# Exploring substitutions in a minibinder against a PemK/MazF toxin

The target is a type II toxin-antitoxin system PemK/MazF family toxin from a candidate division KSB1 bacterium.

Target sequence: MKSLRIRRGEIYLAQLFEFPHEDETAVGKERPVLVVQNDEDNDNQHYPFVIVAPFSTKKLDRVYKQDVALKAGEGGLGSDSKILLGILRTILKSDLIRRLGKLNKQRLEEVNIKLFRELGFLER

Starting binder sequence: MSKDAKLIKKLNDLKEALKNGKSAKELKKKVRKVIKALKKSKNKHLKAVKARMIQQFEEYLKWLESEGKPSGILTALTMIAEVMRYLFFY

Structure prediction before any mutation:
């Protein structure tokens, strides 16, 4: 939407194709995503992309080391979920539909640490 | 052997160019080859997503053209990774 101001740490409903396979044909669906892209790129009106981490409510007994588990009510989300930091996605900013909420400071810090791990900065 | 071998090669060529800090001119060349290979792919698992994937690589090509220098590296790498997931996880 024209009025969206995208900030890192915000949670959006976004048009997103599912990953192959979790028992579904690859069809575009509306799903929550966490904005992980830096705010300089978010603020750049000429940069059409945003890097996001998708949420999943499936297989909550399988929270991998890089995932962040959230409880219902956090970030404006109605169900228990996990943030899939191991599978960052690029979408268009125009694929963002509406803001659902944002992570609190503690949760965003957990995300930051796990992203550093995924990028190999913490492997010494 | 695989009809996907050409697409995989072009994706890997672009990935290596991104990792090695190649110029915007070199990146644009590799992105065009990925787009061409995506358009020619008949992989059944790409059918529903192929148009969107092509759109994203075309937008990245356009960005590289306007920028004149290599940028959007992580953006492009995540786009490559997504195509690879569709090729290997079905």
């Amino acid at each position: 939407m024209k009025s969206l101001r995208i900030r890192r740490g915000e949670i959006y409903l976004a048009q997103l194709f599912e990953f192959p396979h979790e028992d579904e044909t690859a069809v575009g669906k509306e799903r929550p995503v966490l904005v992980v892209q830096n705010d300089e790129d978010n603020d750049n009106q000429h940069y059409p992309f945003v890097i996001v981490a998708p949420f999943s409510t499936k297989k909550l007994d399988r929270v991998y080391k890089q995932d962040v588990a959230l409880k219902a009510g956090e970030g404006g989300l109605g169900s228990d979920s996990k943030i899939l930091l191991g599978i960052l996605r690029t979408i268009l900013k125009s694929d963002l539909i509406r803001r659902l909420g944002k992570l609190n400071k503690q949760r965003l810090e957990e995300v930051n640490i796990k992203l550093f791990r995924e990028l190999g900065f913490l492997e010494r | 052997m695989s009809k996907d071998a050409k697409l995989i090669k072009k994706l890997n060529d672009l990935k290596e160019a991104l990792k090695n800090g190649k110029s915007a001119k070199e990146l644009k060349k590799k992105v065009r080859k990925v787009i061409k290979a995506l358009k020619k792919s008949k992989n059944k698992h790409l059918k529903a997503v192929k148009a969107r994937m092509i759109q994203q690589f075309e937008e990245y090509l356009k960005w590289l053209e306007s920028e004149g220098k290599p940028s959007g590296i992580l953006t492009a790498l995540t786009m490559i990774a997504e195509v690879m997931r569709y090729l290997f996880f079905y």

All structures and outcomes are computed, not measured, with each effect drawn from comparing predicted interfaces.

## 1. E59P, G72E and T75R

If you make E59P, G72E and T75R in this binder, predicted binding goes down sharply. In the starting design, our first template, E59 and T75 rest against target F49, and T75 also hydrogen bonds to target Y47 and T90. The mutant cannot be placed reliably. Proline may distort helix 3, or arginine may crowd a snug site.

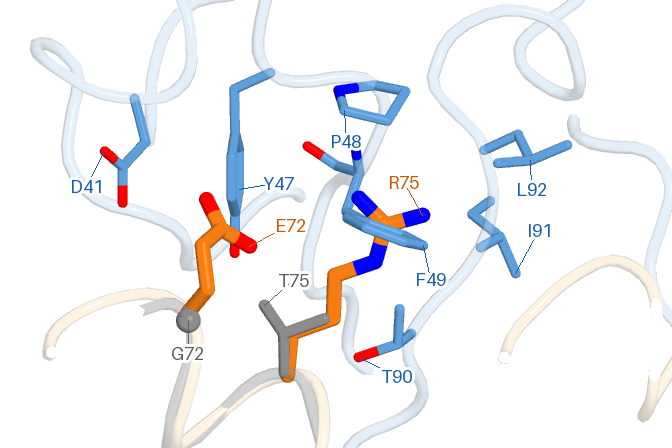
T75R and G72E laid onto the earlier pose near target Y47, F49 and T90, with old side chains gray, new ones orange and target residues blue. Each close-up shows one of several predicted models, with close polar atoms joined by dashes; the description keeps to bonds found in a majority of the models.

## 2. G72M

With G72M, the modelled complex seems more loosely bound. Binder G72 lies in a loop and only grazes target Y47. The mutant's position is uncertain, so contacts offer no explanation, though the loop may need glycine's small size or flexibility.

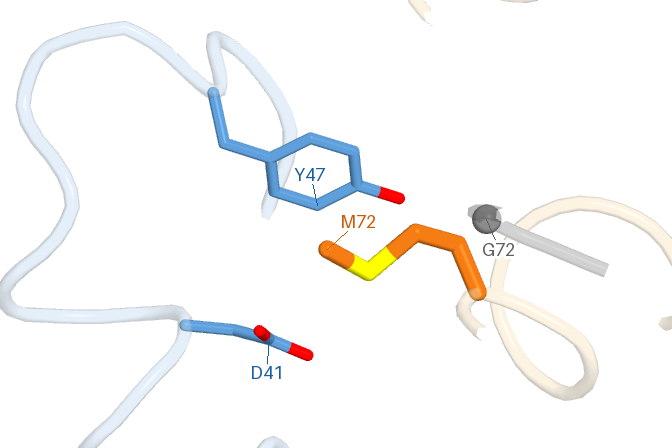
G72M beside target D41 and Y47.

## 3. R52L and R85Q

If the binder undergoes R52L and R85Q, the complex is expected to form much less readily. In the template, R52 on helix 3 lies against target F17 and forms a salt bridge with target D95, while R85 on helix 4 meets target F19 and I87. No dependable pose emerges, and either substitution could be responsible.

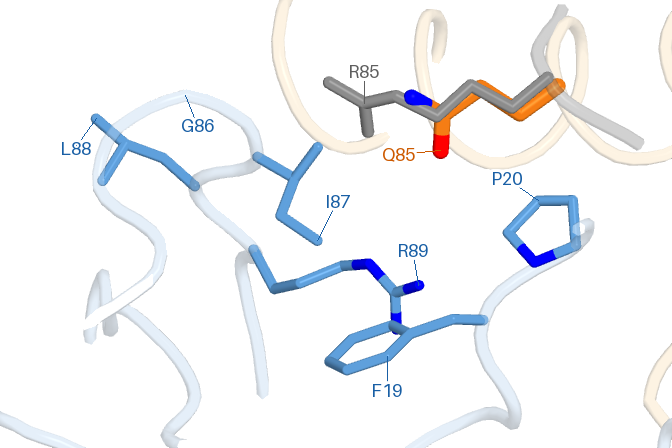
R85Q near target F19, I87 and R89.

## 4. A48Q and R52E

The likely effect of A48Q and R52E is that predicted binding gets weaker. Binder A48, on helix 3, only brushes target F17 and A26. The mutant again has no clear placement, but glutamate at binder position 52 could repel target D95, the former salt bridge partner.

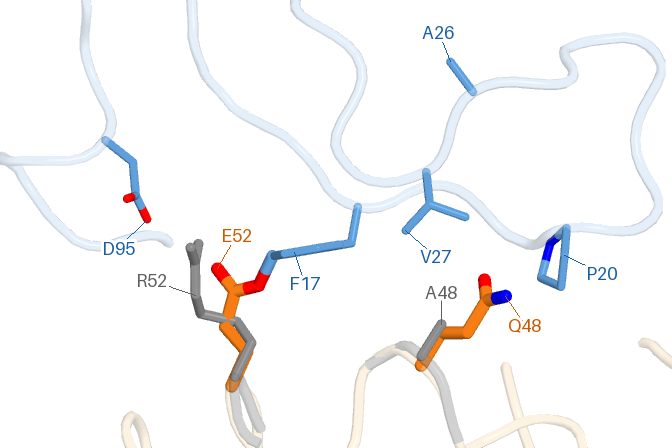
R52E and A48Q near target F17, A26 and D95.

## 5. T78I and Y90Q

If you make T78I and Y90Q, predicted binding goes up. On helix 4, T78 touches target L88 and hydrogen bonds to target T90. Isoleucine trades that bond for packing across the target's strand residues I51, L88, R89 and T90.

The binder's terminal residue gives up its contact with target P20, while binder Y86 gains one with target F19. Broader nonpolar packing plausibly explains the gain, although neither substitution is tested alone. This mutant becomes the template.

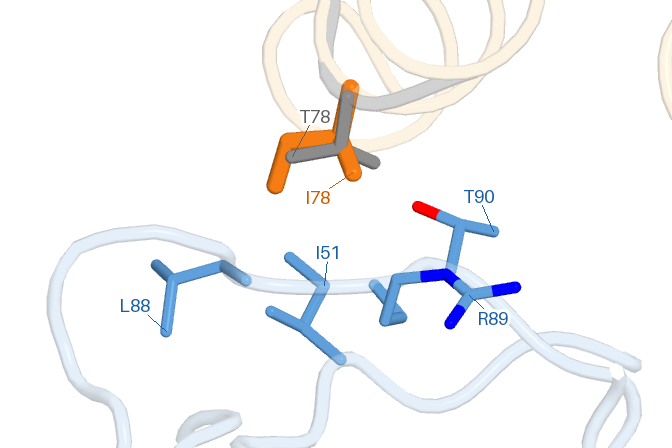
T78I against target I51, L88, R89 and T90.

## 6. V49P

With V49P, the modelled complex seems more tightly bound. Both valine and proline sit against target F17 from helix 3. The new contacts arise elsewhere: binder E82 reaches target F19, and binder R85 hydrogen bonds to the backbone of target G86. Proline often disrupts helices, but here its rigidity may subtly adjust how the binder sits. P49 joins the template.

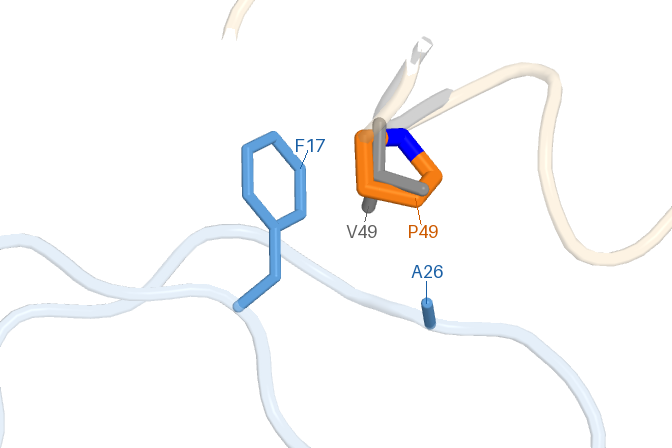
V49P beside target F17 and A26.

## 7. R52K and Y86W

If the binder undergoes R52K and Y86W, the complex is predicted to form more readily. Lysine preserves the contact with target F17 and the salt bridge with target D95. On helix 4, tryptophan loses tyrosine's hydrogen bond to the target E18 backbone but spreads over target F17, E18, F19 and P20.

Binder M79 also reaches target F49, while the two contacts gained with V49P disappear. The larger ring may suit this mostly nonpolar stretch, though lysine could contribute too. Both substitutions are carried forward.

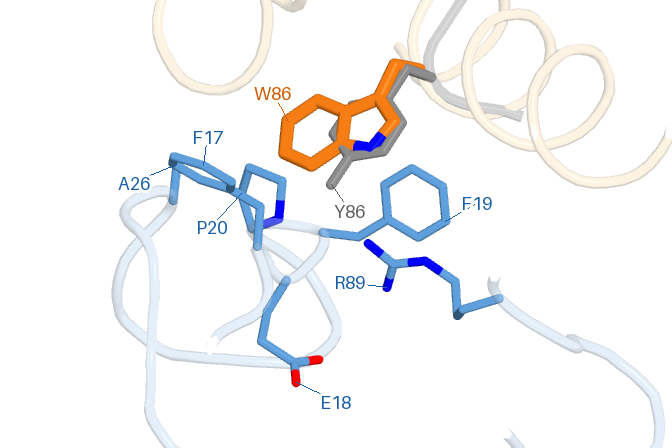
Y86W alongside target F17, E18, F19 and P20.

## 8. W63A, R85K and F89M

The expected effect of W63A, R85K and F89M is that binding gets much weaker. Alanine removes the helix 3 ring that lies against target H46 and Y47. Binder K85 keeps target F19 but loses I87, and M89, in the binder's tail, keeps target P20 but loses H21. Binder A48 also slips off target F17. The missing tryptophan is a plausible cause among several, and the template stands.

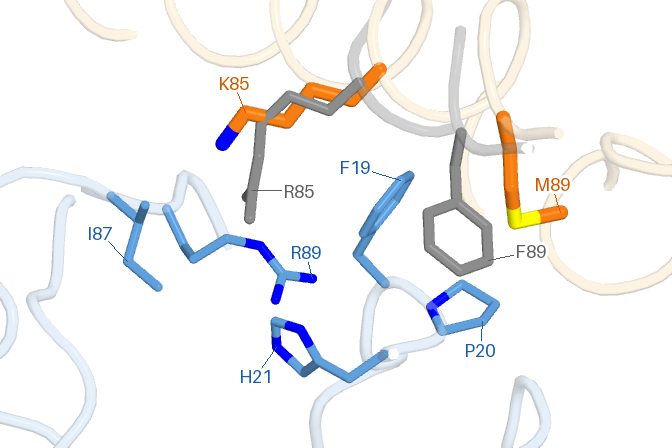
R85K and F89M near target F19, P20, H21 and I87.

## 9. Q56G, L74E and F89M

If you make Q56G, L74E and F89M, predicted binding roughly stays put. Glycine removes a hydrogen bond from helix 3 to the target T90 backbone. On helix 4, glutamate scarcely reaches leucine's partner, target I51. Binder residue 89 shifts from target P20 and H21 to F19. The contacts do not explain why these losses cost so little, and nothing is carried forward.

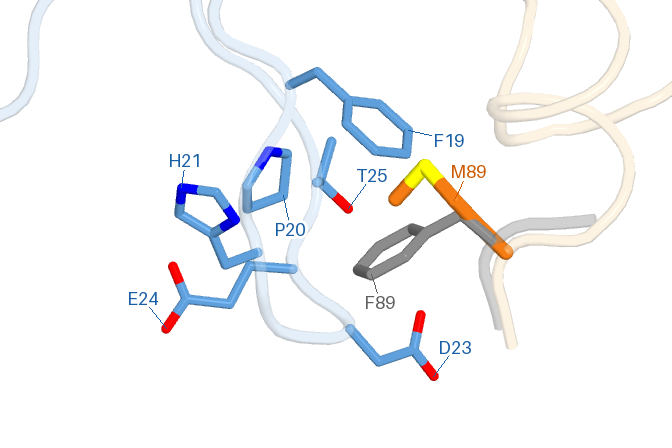
F89M near target F19, P20 and H21.

## 10. Y60N and F89L

With Y60N and F89L, the modelled complex seems far more loosely bound. On helix 3, asparagine still touches target F49, as tyrosine does. Binder L89 exchanges target H21 for F19 while keeping P20, and binder S71 gains target Y47. These contacts do not account for the drop, but a small polar amide may be a poor replacement for an aromatic ring against phenylalanine.

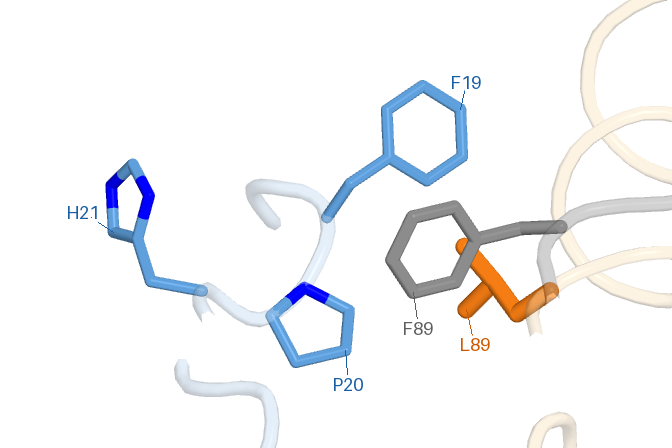
F89L beside target F19, P20 and H21.

## 11. T75A and I78A

If the binder undergoes T75A and I78A, the complex is expected to form far less readily. Binder A75 loses the hydrogen bond to target Y47 but retains its packing and its backbone bond to target T90. Binder A78 only skims target T90, abandoning isoleucine's contacts with target I51, L88 and R89. That gap looks like the greater loss.

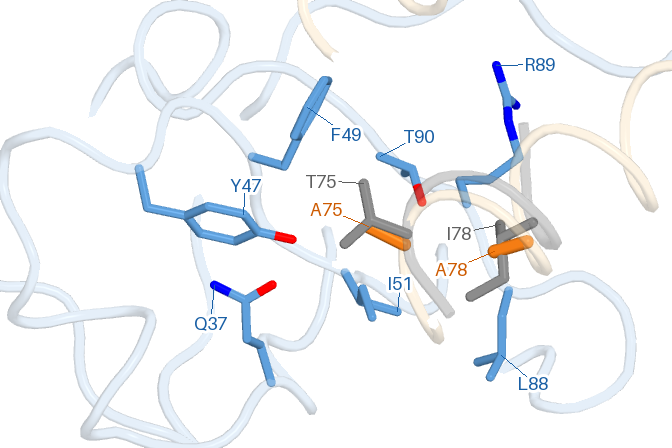
T75A and I78A facing target Y47, F49, I51, L88 and T90.

## 12. K52R and M79K

The predicted effect of K52R and M79K is that binding gets much weaker. Arginine, present in earlier templates, keeps lysine's partners, so suspicion falls on M79K in helix 4. K79 leaves target F49 and hydrogen bonds to the target T90 backbone, while binder Q56 loses its own bond there. Burying a charge probably costs more than the new bond returns.

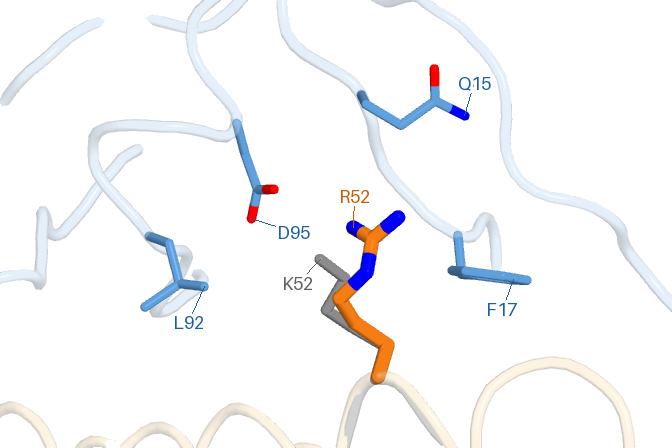
K52R near target F17, L92 and D95.

## 13. Q56L, T75A and F89H

If you make Q56L, T75A and F89H, computed binding goes up. Leucine replaces the hydrogen bond to the target T90 backbone with nonpolar contacts to target F49, I91 and L92. Binder A75 again keeps target F49 and its backbone bond, and binder W63 gains target P48. Binder H89 settles on target F19, which binder R85 releases.

Leucine's fit is an appealing explanation, though it is not isolated. Finding T75A in an improved mutant also suggests that I78A drove the loss in mutant 11. All three substitutions enter the template.

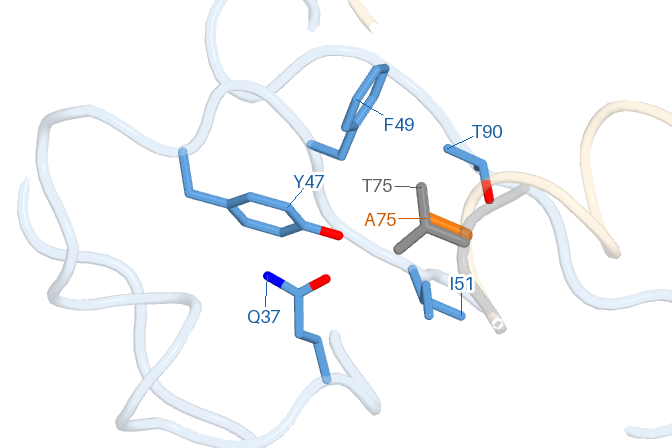
T75A near target Y47, F49 and T90.

## 14. K52I and H89F

With K52I and H89F, the modelled complex seems more loosely bound. Isoleucine keeps the contact with target F17 but cannot form the salt bridge to target D95. Binder residue 89 moves from target F19 to P20. The result fits a preference for positive charge at binder position 52, although the tail change may matter too.

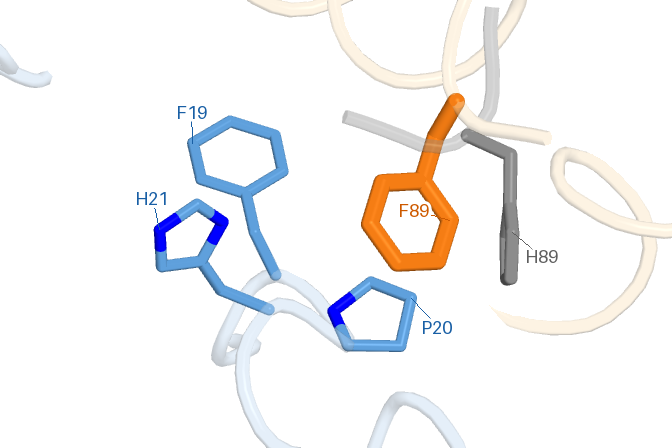
H89F beside target F19, P20 and H21.

## 15. I78L

If the binder undergoes I78L, the complex is predicted to form about as readily. Leucine holds on to target I51 and L88 while losing R89 and T90, which suggests that covering the two aliphatic residues matters most. The template keeps isoleucine.

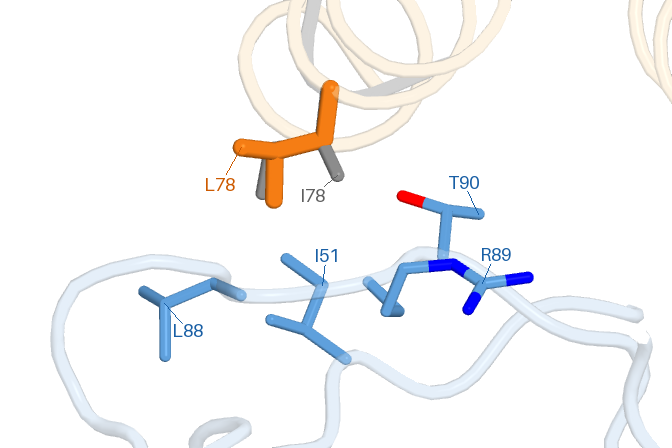
I78L facing target I51, L88, R89 and T90.

## 16. A48V and Q90P

The expected effect of A48V and Q90P is that binding gets neither appreciably stronger nor weaker. Valine touches target F17 just as alanine does, and the binder's last residue has little contact in either form. Binder W86 loses target P20 without an evident net cost. Neither substitution is kept.

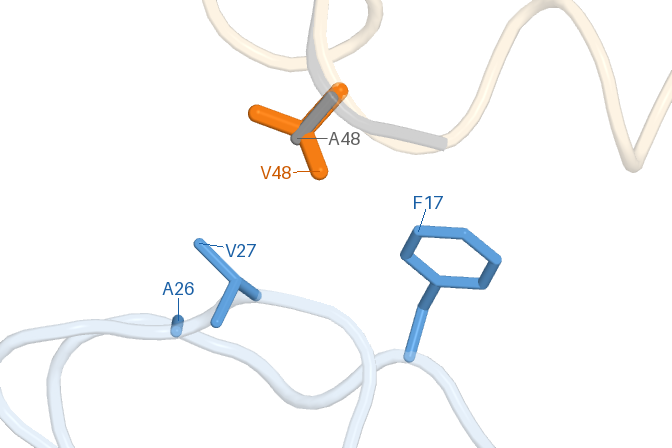
A48V near target F17, A26 and V27.

## The resulting design

Mutant 13 is the best overall, with a confidently modelled interface and far better predicted binding than the start. It carries V49P, R52K, Q56L, T75A, T78I, Y86W, F89H and Y90Q.

Final sequence: MSKDAKLIKKLNDLKEALKNGKSAKELKKKVRKVIKALKKSKNKHLKAPKAKMIQLFEEYLKWLESEGKPSGILAALIMIAEVMRWLFHQ

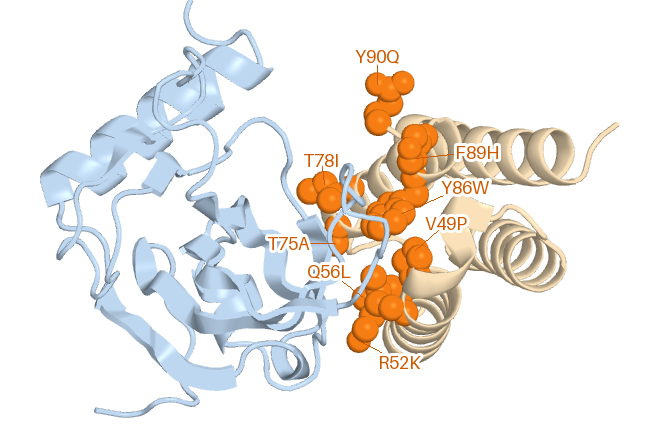
The whole final complex, with the target pale blue, the binder pale orange and side chains that differ from the start as orange spheres.

## What this target wants

The predictions favor nonpolar coverage of the target's strands. In the binder, that means isoleucine or leucine at 78 against target I51 and L88, with L56, Y60 and M79 around target F49. Large rings suit the neighboring loops: binder W63 at target H46 to P48, and binder W86 along target F17 to P20. Proline is favored over valine at binder position 49.

The favored designs also keep lysine or arginine at 52, opposite target D95, and a small residue at 75 with a backbone bond to target T90. Binder E82 pairs with target R89, though it is never varied.

The predictions argue against methionine at binder position 72. Less certainly, because the substitutions come in groups, they discourage shrinking 60, 63 or 78, removing the positive charge at 52, placing proline at 59, or adding a long charged side chain at 75 or 79.